Biochemist: The target is thioredoxin from Haloplanus: MTVRLLDFYADWCGPCDAQEPILEELLADYEGVELTKIDVDQDQDTANEYQVQSLPTVVVENDDGIVDRFVGVTQRPDIEDALQRAGV

The starting minibinder is: GDDDDDRNRYRYYYQMFYDNLPYLEEILEETDDEELKEAIEAFLEAAYNSDDNEEDYEILEEYFDEIIELLVAQ

Predicted structure:
């Protein structure tokens, strides 16, 4: 089971600057999670596919699909819970 | 092609600050750092008084940047 964390951001997104260290610190404790950062200015197709309309948006998914999605800066406990449900 | 990055940014700004209010309210309830509380309250007041325009969003960005600096300094 491959667990993926999708981080939708933009360079001009101030709240994304709060989200980034939360993800970095969290993922330092996990080896089985693939992080993919998606710049909505450079990859609007993927942002549209996931219906991202606000930033930051974090999606946790596995081979079965989307496990959870978080809009706005999201703290570690909620993301960890989603990772565990995704099979970490 | 045309590079409309500023227009894409503008479309996101209002929704973005609105959707991040719950995060700031959570921090305000949890922190005992008075400087951080004051910074968050200043942002919320600026957001309440803002109109949907680029100048007000630049002000909101500055307030949010200060909040981030205070969080990192913890």
């Amino acid at each position: 089971m491959t667990v993926r964390l999708l981080d939708f951001y933009a360079d001009w997104c101030g709240p994304c600057d709060a989200q980034e260290p939360i993800l970095e610190e969290l993922l330092a404790d996990y080896e089985g999670v693939e992080l993919t950062k998606i710049d909505v200015d450079q990859d609007q197709d993927t942002a549209n596919e996931y219906q991202v309309q606000s930033l930051p948006t974090v999606v946790v998914e596995n081979d079965d699909g989307i496990v959870d999605r978080f809009v706005g800066v999201t703290q570690r406990p909620d993301i960890e819970d989603a990772l565990q449900r995704a099979g970490v | 092609g045309d590079d409309d990055d500023d227009r894409n940014r503008y479309r996101y700004y209002y929704q973005m600050f609105y959707d991040n209010l719950p995060y700031l309210e959570e921090i305000l309830e949890e922190t005992d750092d008075e400087e951080l509380k004051e910074a968050i309250e200043a942002f919320l007041e600026a957001a309440y008084n803002s109109d949907d325009n680029e100048e007000d969003y630049e002000i909101l960005e500055e307030y949010f940047d200060e909040i981030i600096e205070l969080l990192v300094a913890q």

Structural biologist: All structures and outcomes here are computed predictions, unconfirmed by experiment.

Biochemist: What do Y23F and V72K do? Binder Y23 rests against target A18, V73 and Q75, while V72 has no lasting contact.

Structural biologist: Predicted binding is stronger, and both mutations are kept. F23 retains all three partners, so the hydroxyl seems dispensable. K72 only grazes target D17, and binder I68 now reaches target G14. Either mutation could be responsible.

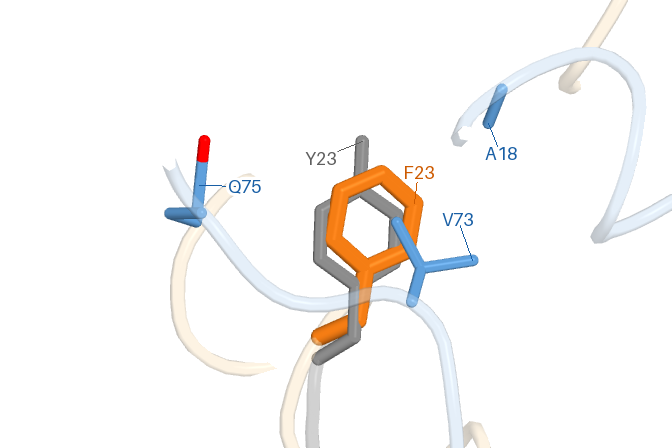
Y23F beside target A18, V73 and Q75, with the old side chain gray, the new one orange and target residues blue. Only one of the repeated predictions is pictured each time, with dashes for its possible hydrogen bonds; the discussion ignores those that don't recur across predictions.

Biochemist: And D19E? The aspartate hydrogen-bonds to target S54 and lies against V71.

Structural biologist: It is predicted to be damaging. Glutamate touches both residues but loses the hydrogen bond, probably because its extra carbon misplaces the carboxylate.

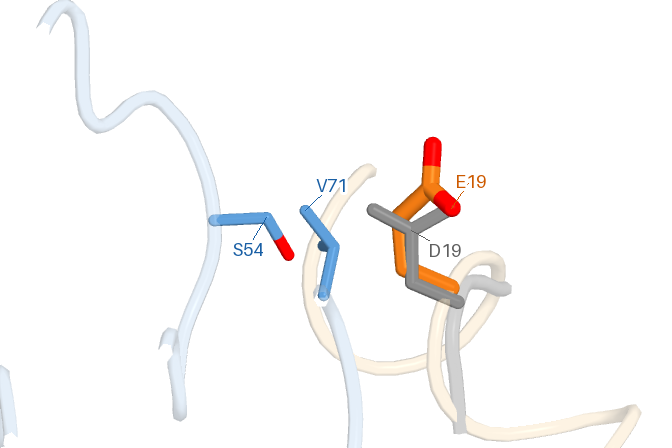
D19E with target S54 and V71.

Biochemist: Suppose Y12L, D19N and E26D come together. Binder Y12 covers target W12, Q53, S54 and L55, D19 bonds to target S54, and E26 brushes target Q75.

Structural biologist: Predicted binding weakens. N19 preserves the hydrogen bond and D26 still brushes its neighbor, but L12 makes no consistent contact. Binder R9 also leaves target W12, while binder F17 gains target P15. Losing the broad aromatic ring is the likeliest cause.

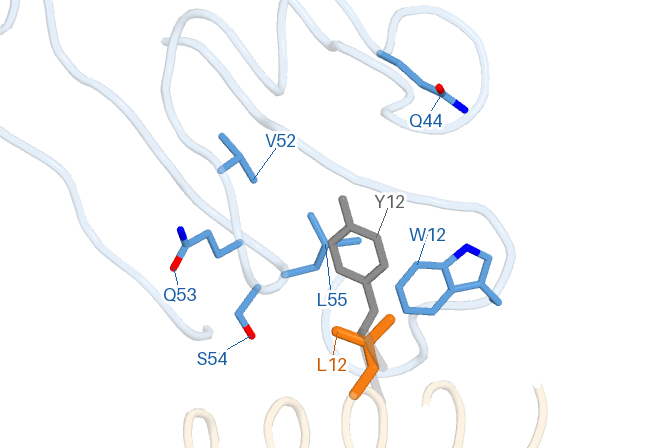
Y12L with target W12, Q44 and V52 through L55.

Biochemist: What about Y12M, F23D and E61D? Y12 and F23 cover the patches just described, and E61 skims target W12.

Structural biologist: The combination is predicted to be very damaging, with no reliable placement of the binder. Removing two interface rings and putting a charge beside nonpolar target A18 and V73 could explain it.

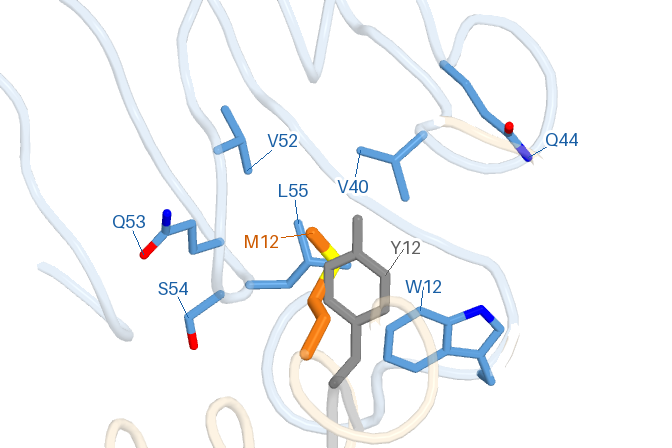
Y12M with target W12, V40, Q44 and V52 through L55.

Biochemist: Take N20S, E61W and I68L. Binder N20 sits against target P15 and G72 and hydrogen-bonds to the backbone of L55 and V73. E61 skims target W12, and I68 meets target G14 and A18.

Structural biologist: Predicted binding is weaker, and the binder's position becomes uncertain. Serine may be too short to bridge both backbone sites, though the other mutations could contribute.

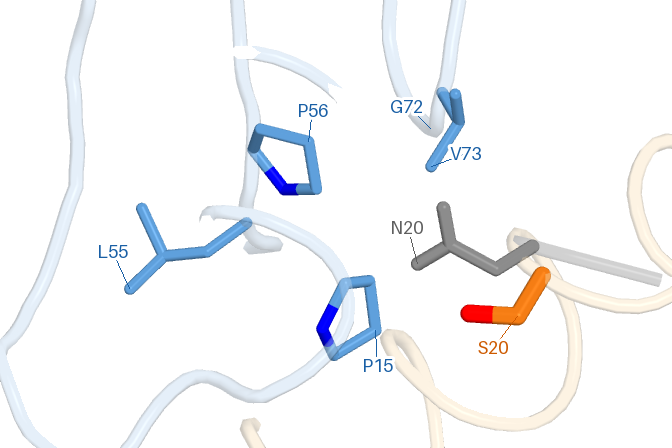
N20S with target P15, L55, P56, G72 and V73.

Biochemist: How do F23Q and L71P fare? F23 lies on target A18, V73 and Q75, while L71 has no regular partner.

Structural biologist: Predicted binding is much weaker, and no trustworthy arrangement emerges. Glutamine replaces a hydrophobic ring with a polar group, and proline may distort the binder's third helix.

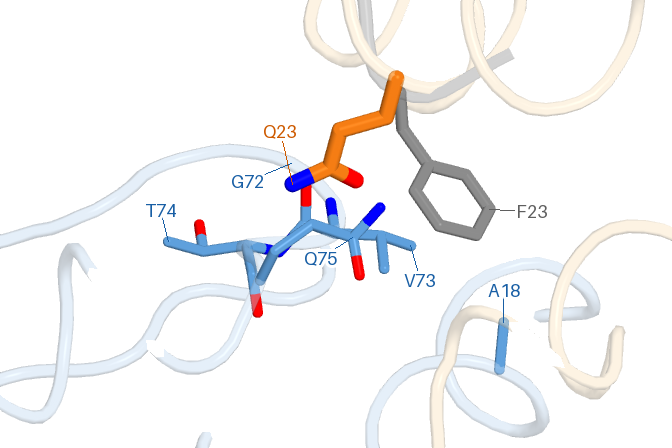
F23Q, overlaid on the earlier design's pose, with target A18 and G72 through Q75.

Biochemist: Consider M16L, F23M and I68L. Binder M16 nestles among target W12, C13, P15 and L55. F23 and I68 both meet target A18, along with their other partners.

Structural biologist: They are predicted to be highly damaging, leaving the binding geometry unclear. All three remain hydrophobic, which suggests that shape matters too.

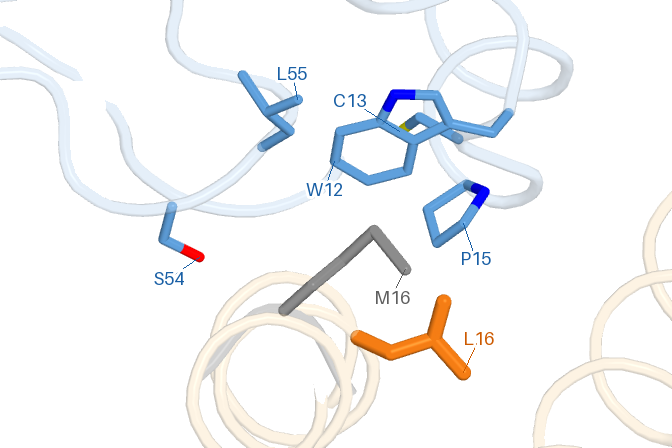
M16L, overlaid on the earlier design's pose, with target W12, C13, P15, S54 and L55.

Biochemist: What happens with Y14A? That binder tyrosine has no persistent target contact.

Structural biologist: It is predicted to be advantageous and joins the best design so far. Alanine makes no contact either, so the interface offers no explanation. Its preference for helices might help the first helix hold its shape.

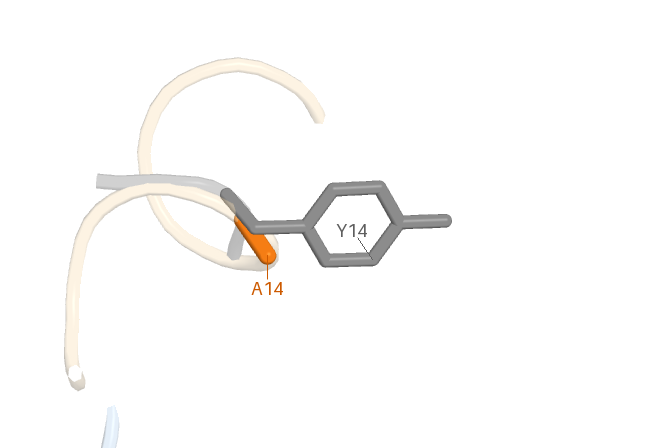
Y14A, with no target residue near enough to draw.

Biochemist: And Y13F, N20D and F64H? Binder Y13 leans on target W12, N20 bonds to the target backbone, and F64 covers target G14 and P15.

Structural biologist: Predicted binding is far weaker, without a dependable model of the complex. Aspartate lacks asparagine's side-chain hydrogen-bond donor, and histidine brings polarity to a nonpolar patch. Either could hurt.

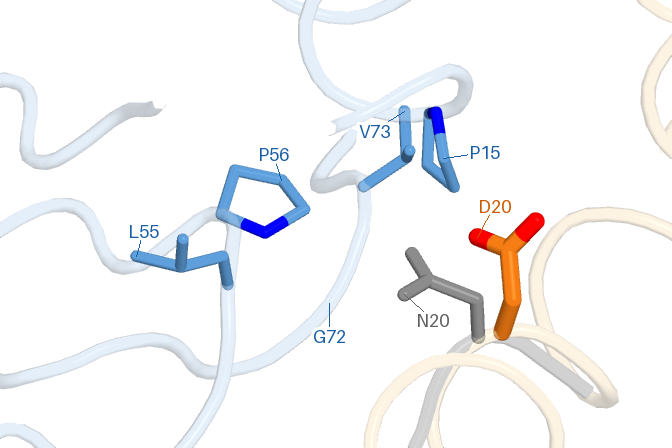
N20D with target P15, L55, P56, G72 and V73.

Biochemist: What of N8R, Y13M, L28Y and I68V? N8 lightly touches target D41 and Q44, Y13 leans on target W12, L28 has no steady partner, and I68 meets target G14 and A18.

Structural biologist: Predicted binding strengthens, and all four carry forward. R8 forms a salt bridge with target D41 and hydrogen-bonds to Q44. M13 keeps target W12, V68 shifts to target D17, and Y28 stays out of contact. Hydrogen bonds also appear from binder Y12 and E61 to the backbone of target V52 and G14, respectively, and from binder E26 to target Q75. The charge pairing plausibly helps, but its share is unknown.

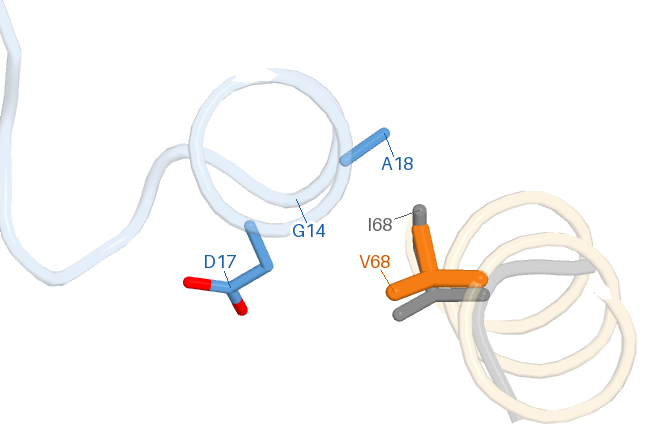
I68V with target G14, D17 and A18.

Biochemist: How about M16I and F23W? M16 occupies the site around target C13, and F23 the patch around target V73.

Structural biologist: This pair is predicted to be severely damaging. I16 trades target C13 for S54, W23 loses target Q75, and binder Y12 loses target V40 and V52. Branching at position 16 or extra bulk at 23 may unsettle the first helix's fit.

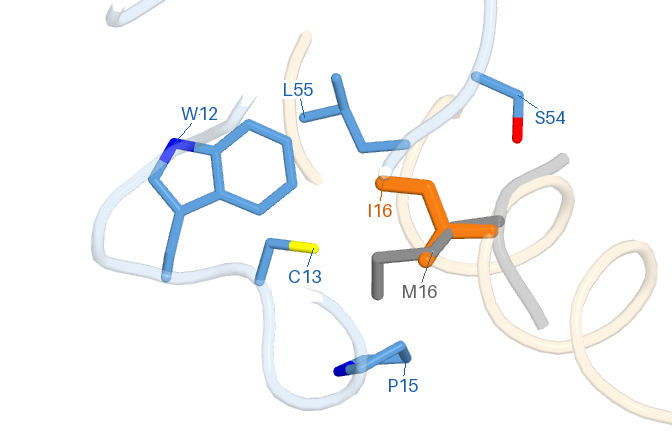
M16I with target W12, C13, P15, S54 and L55.

Biochemist: Take N53T, E61D and D65Y. Binder N53 sits in a loop without target contact, E61 bonds to the backbone of target G14, and D65 just grazes that glycine.

Structural biologist: Stronger binding is predicted, making this the best design so far. Y65 lies along target W12, C13 and G14 and hydrogen-bonds to the backbone of D11 and W12. D61 keeps its bond and T53 remains out of contact, while binder Y12 loses its backbone bond. The new tyrosine probably drives the gain by offering both a broad ring and a hydroxyl, though it isn't tested alone.

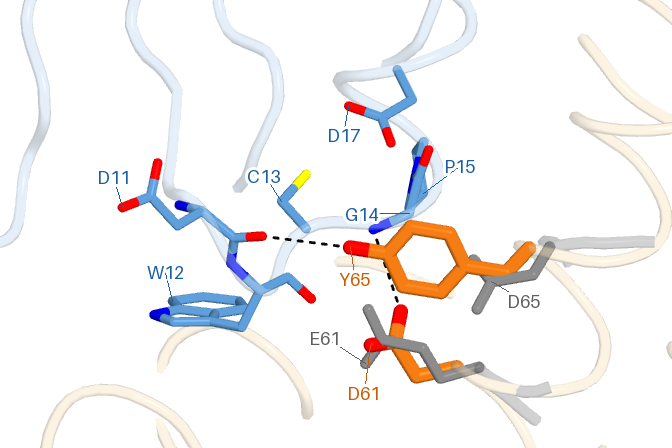
D65Y and E61D with target D11 through P15, and D17.

Biochemist: What follows from M13F, N20D, E26Q and Y65T? M13 touches target W12, N20 and Y65 bond to the target backbone, and E26 bonds to target Q75.

Structural biologist: Predicted binding is much weaker. F13 and Q26 preserve their contacts. D20 keeps target P15 and the V73 bond but loses G72 and the L55 bond, as expected if that bond needs a donor. T65 scarcely reaches target G14. Both losses probably count.

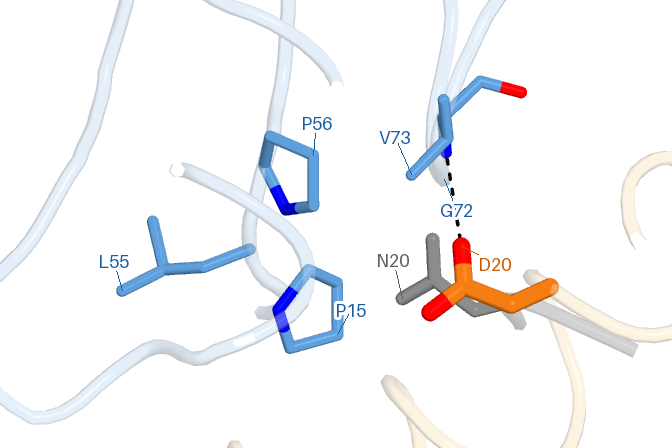
N20D with target P15, L55, P56, G72 and V73.

Biochemist: And Q15L with F64I? Binder Q15 rests on target S54, and F64 on target G14 and P15.

Structural biologist: Together they are predicted to be very damaging, and the binder has no convincing placement. Branched isoleucine may cover that glycine and proline less well than a flat ring, though losing polar Q15 could also matter.

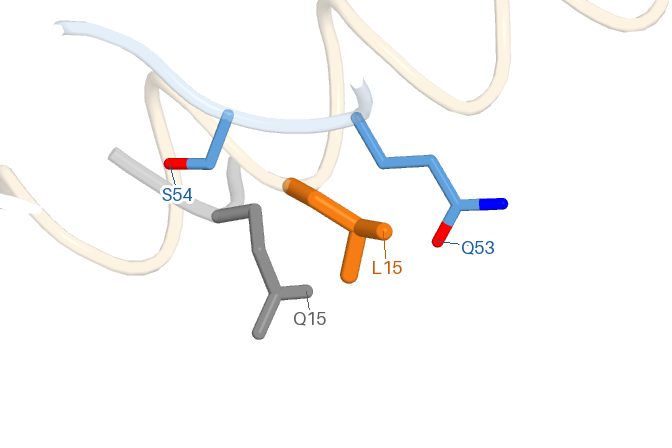
Q15L with target Q53 and S54.

Biochemist: Consider Q15R, M16F, E26D and I27V. Q15 touches target S54, M16 sits by target C13, E26 bonds to target Q75, and I27 brushes that same glutamine.

Structural biologist: Far weaker binding is predicted. R15 adds target Q53, and F16 retains methionine's partners, but the shorter D26 loses the hydrogen bond and V27 drops out of contact. These changes hardly explain so large a decline; a rigid ring may fit position 16 poorly.

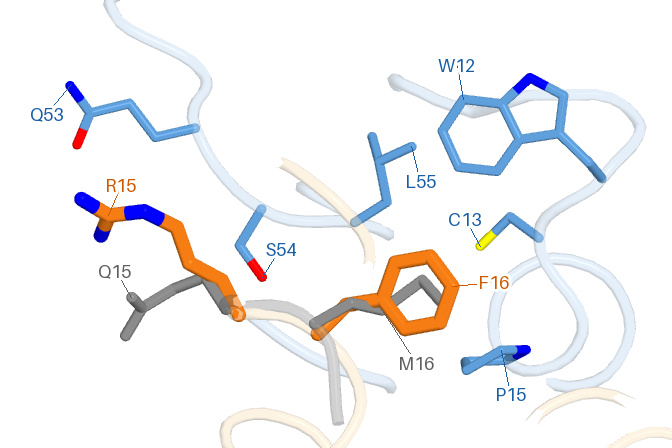
M16F and Q15R with target W12, C13, P15, Q53, S54 and L55.

Biochemist: What does E38A do? This glutamate in the binder's second helix has no regular target partner.

Structural biologist: It is predicted to be tolerated, without a clear gain, and isn't kept. Alanine is likewise out of contact, though binder Q15 slips off target S54.

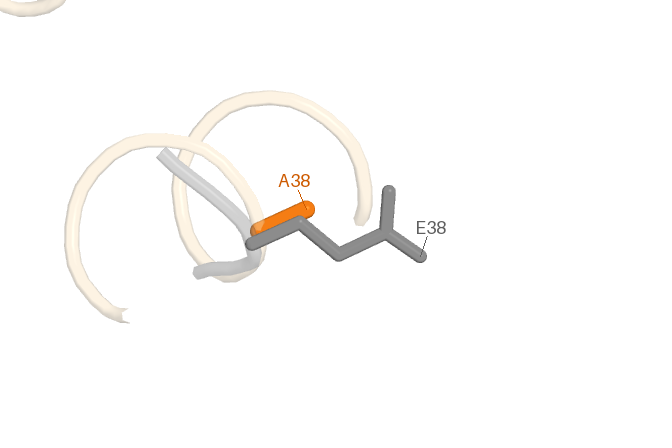
E38A, with no target residue near enough to draw.

Biochemist: And I27V alone? The isoleucine only brushes target Q75.

Structural biologist: Predicted binding is essentially unchanged, so I27 stays. Valine loses that faint contact, which suggests it adds little and that the earlier decline mainly came from the accompanying mutations.

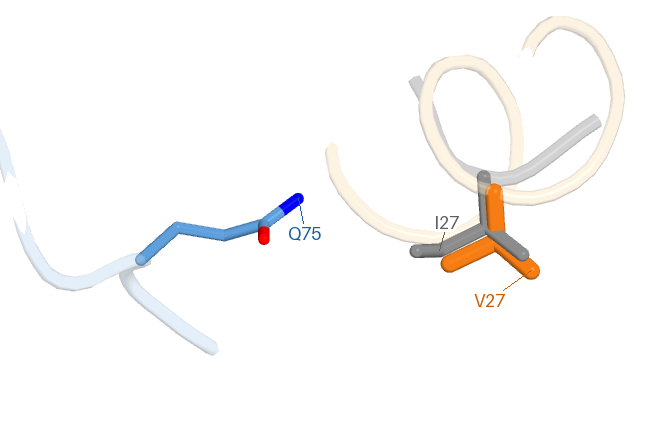
I27V with target Q75.

Biochemist: What about D4P and N49K? Neither original residue consistently touches the target.

Structural biologist: The pair is predicted to be neutral and is left out. Neither replacement makes contact, and binder Q15 again leaves target S54. Proline is probably tolerated because it lies near the start of the helix.

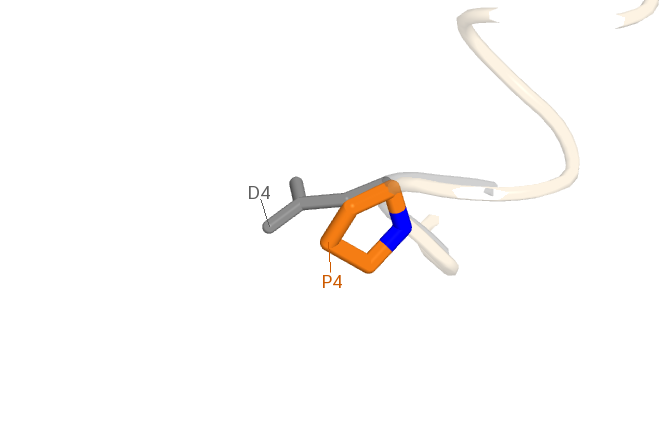
D4P, with no target residue near enough to draw.

Biochemist: How does F64Y fare? The phenylalanine covers target G14 and P15.

Structural biologist: Predicted binding is weaker. Tyrosine keeps both partners, so the contacts don't reveal why. Its hydroxyl may be partly buried without a hydrogen bond to compensate.

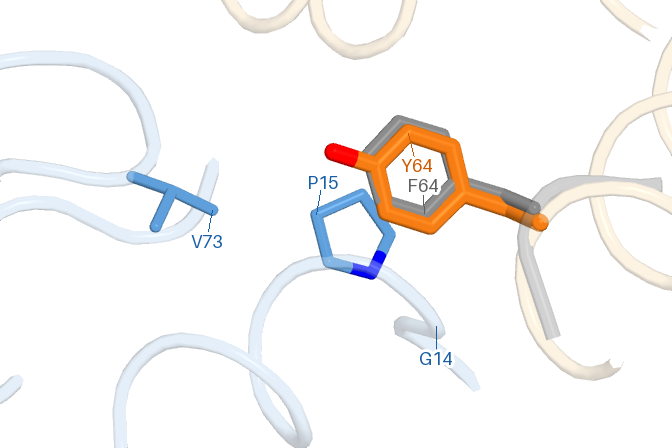
F64Y with target G14, P15 and V73.

Biochemist: Which design is best overall?

Structural biologist: The variant combining N8R, Y13M, Y14A, Y23F, L28Y, N53T, E61D, D65Y, I68V and V72K. Its predicted binding is far stronger than the starting design's, and its interface is modelled with confidence.

Its sequence is: GDDDDDRRRYRYMAQMFYDNLPFLEEIYEETDDEELKEAIEAFLEAAYNSDDTEEDYEILDEYFYEIVELLKAQ

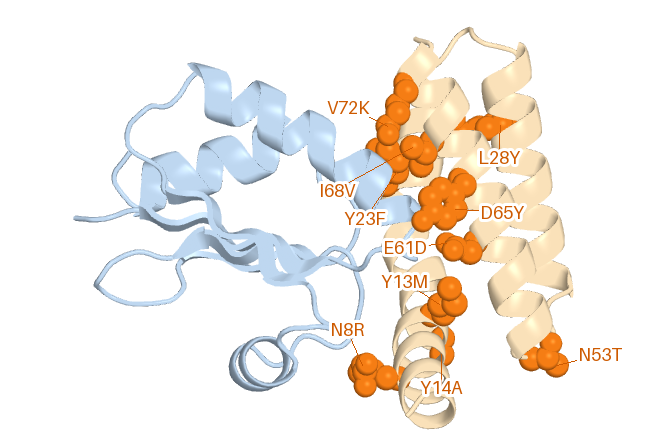
The final complex, with the target pale blue, the binder pale orange and side chains that differ from the start as orange spheres.

Biochemist: So what does this target want from a binder?

Structural biologist: The predictions favor two helices fitted around the target's W12 to P15 stretch. On the first, they favor aromatic Y12 spanning target W12 and V52 through L55, flexible M16 beside target C13, and hydrophobic F23 on target A18 and V73. Polar anchors accompany these: N20 bridging the backbone of target L55 and V73, a short hydrogen-bonding residue at 19 for target S54, positive R8 for target D41, and E26 reaching target Q75.

On the third helix, they favor nonpolar F64 over target G14 and P15, Y65 bonding to the backbone of target D11 and W12, and an acid at 61 for the target G14 backbone.

Many of these preferences are inferred from combined mutations. With that caution, avoid shrinking the rings at 12 and 65, placing branched or aromatic residues at 16, substituting serine or aspartate at 20, or making 23 polar. The single mutations argue most directly against lengthening D19 or adding a hydroxyl to F64.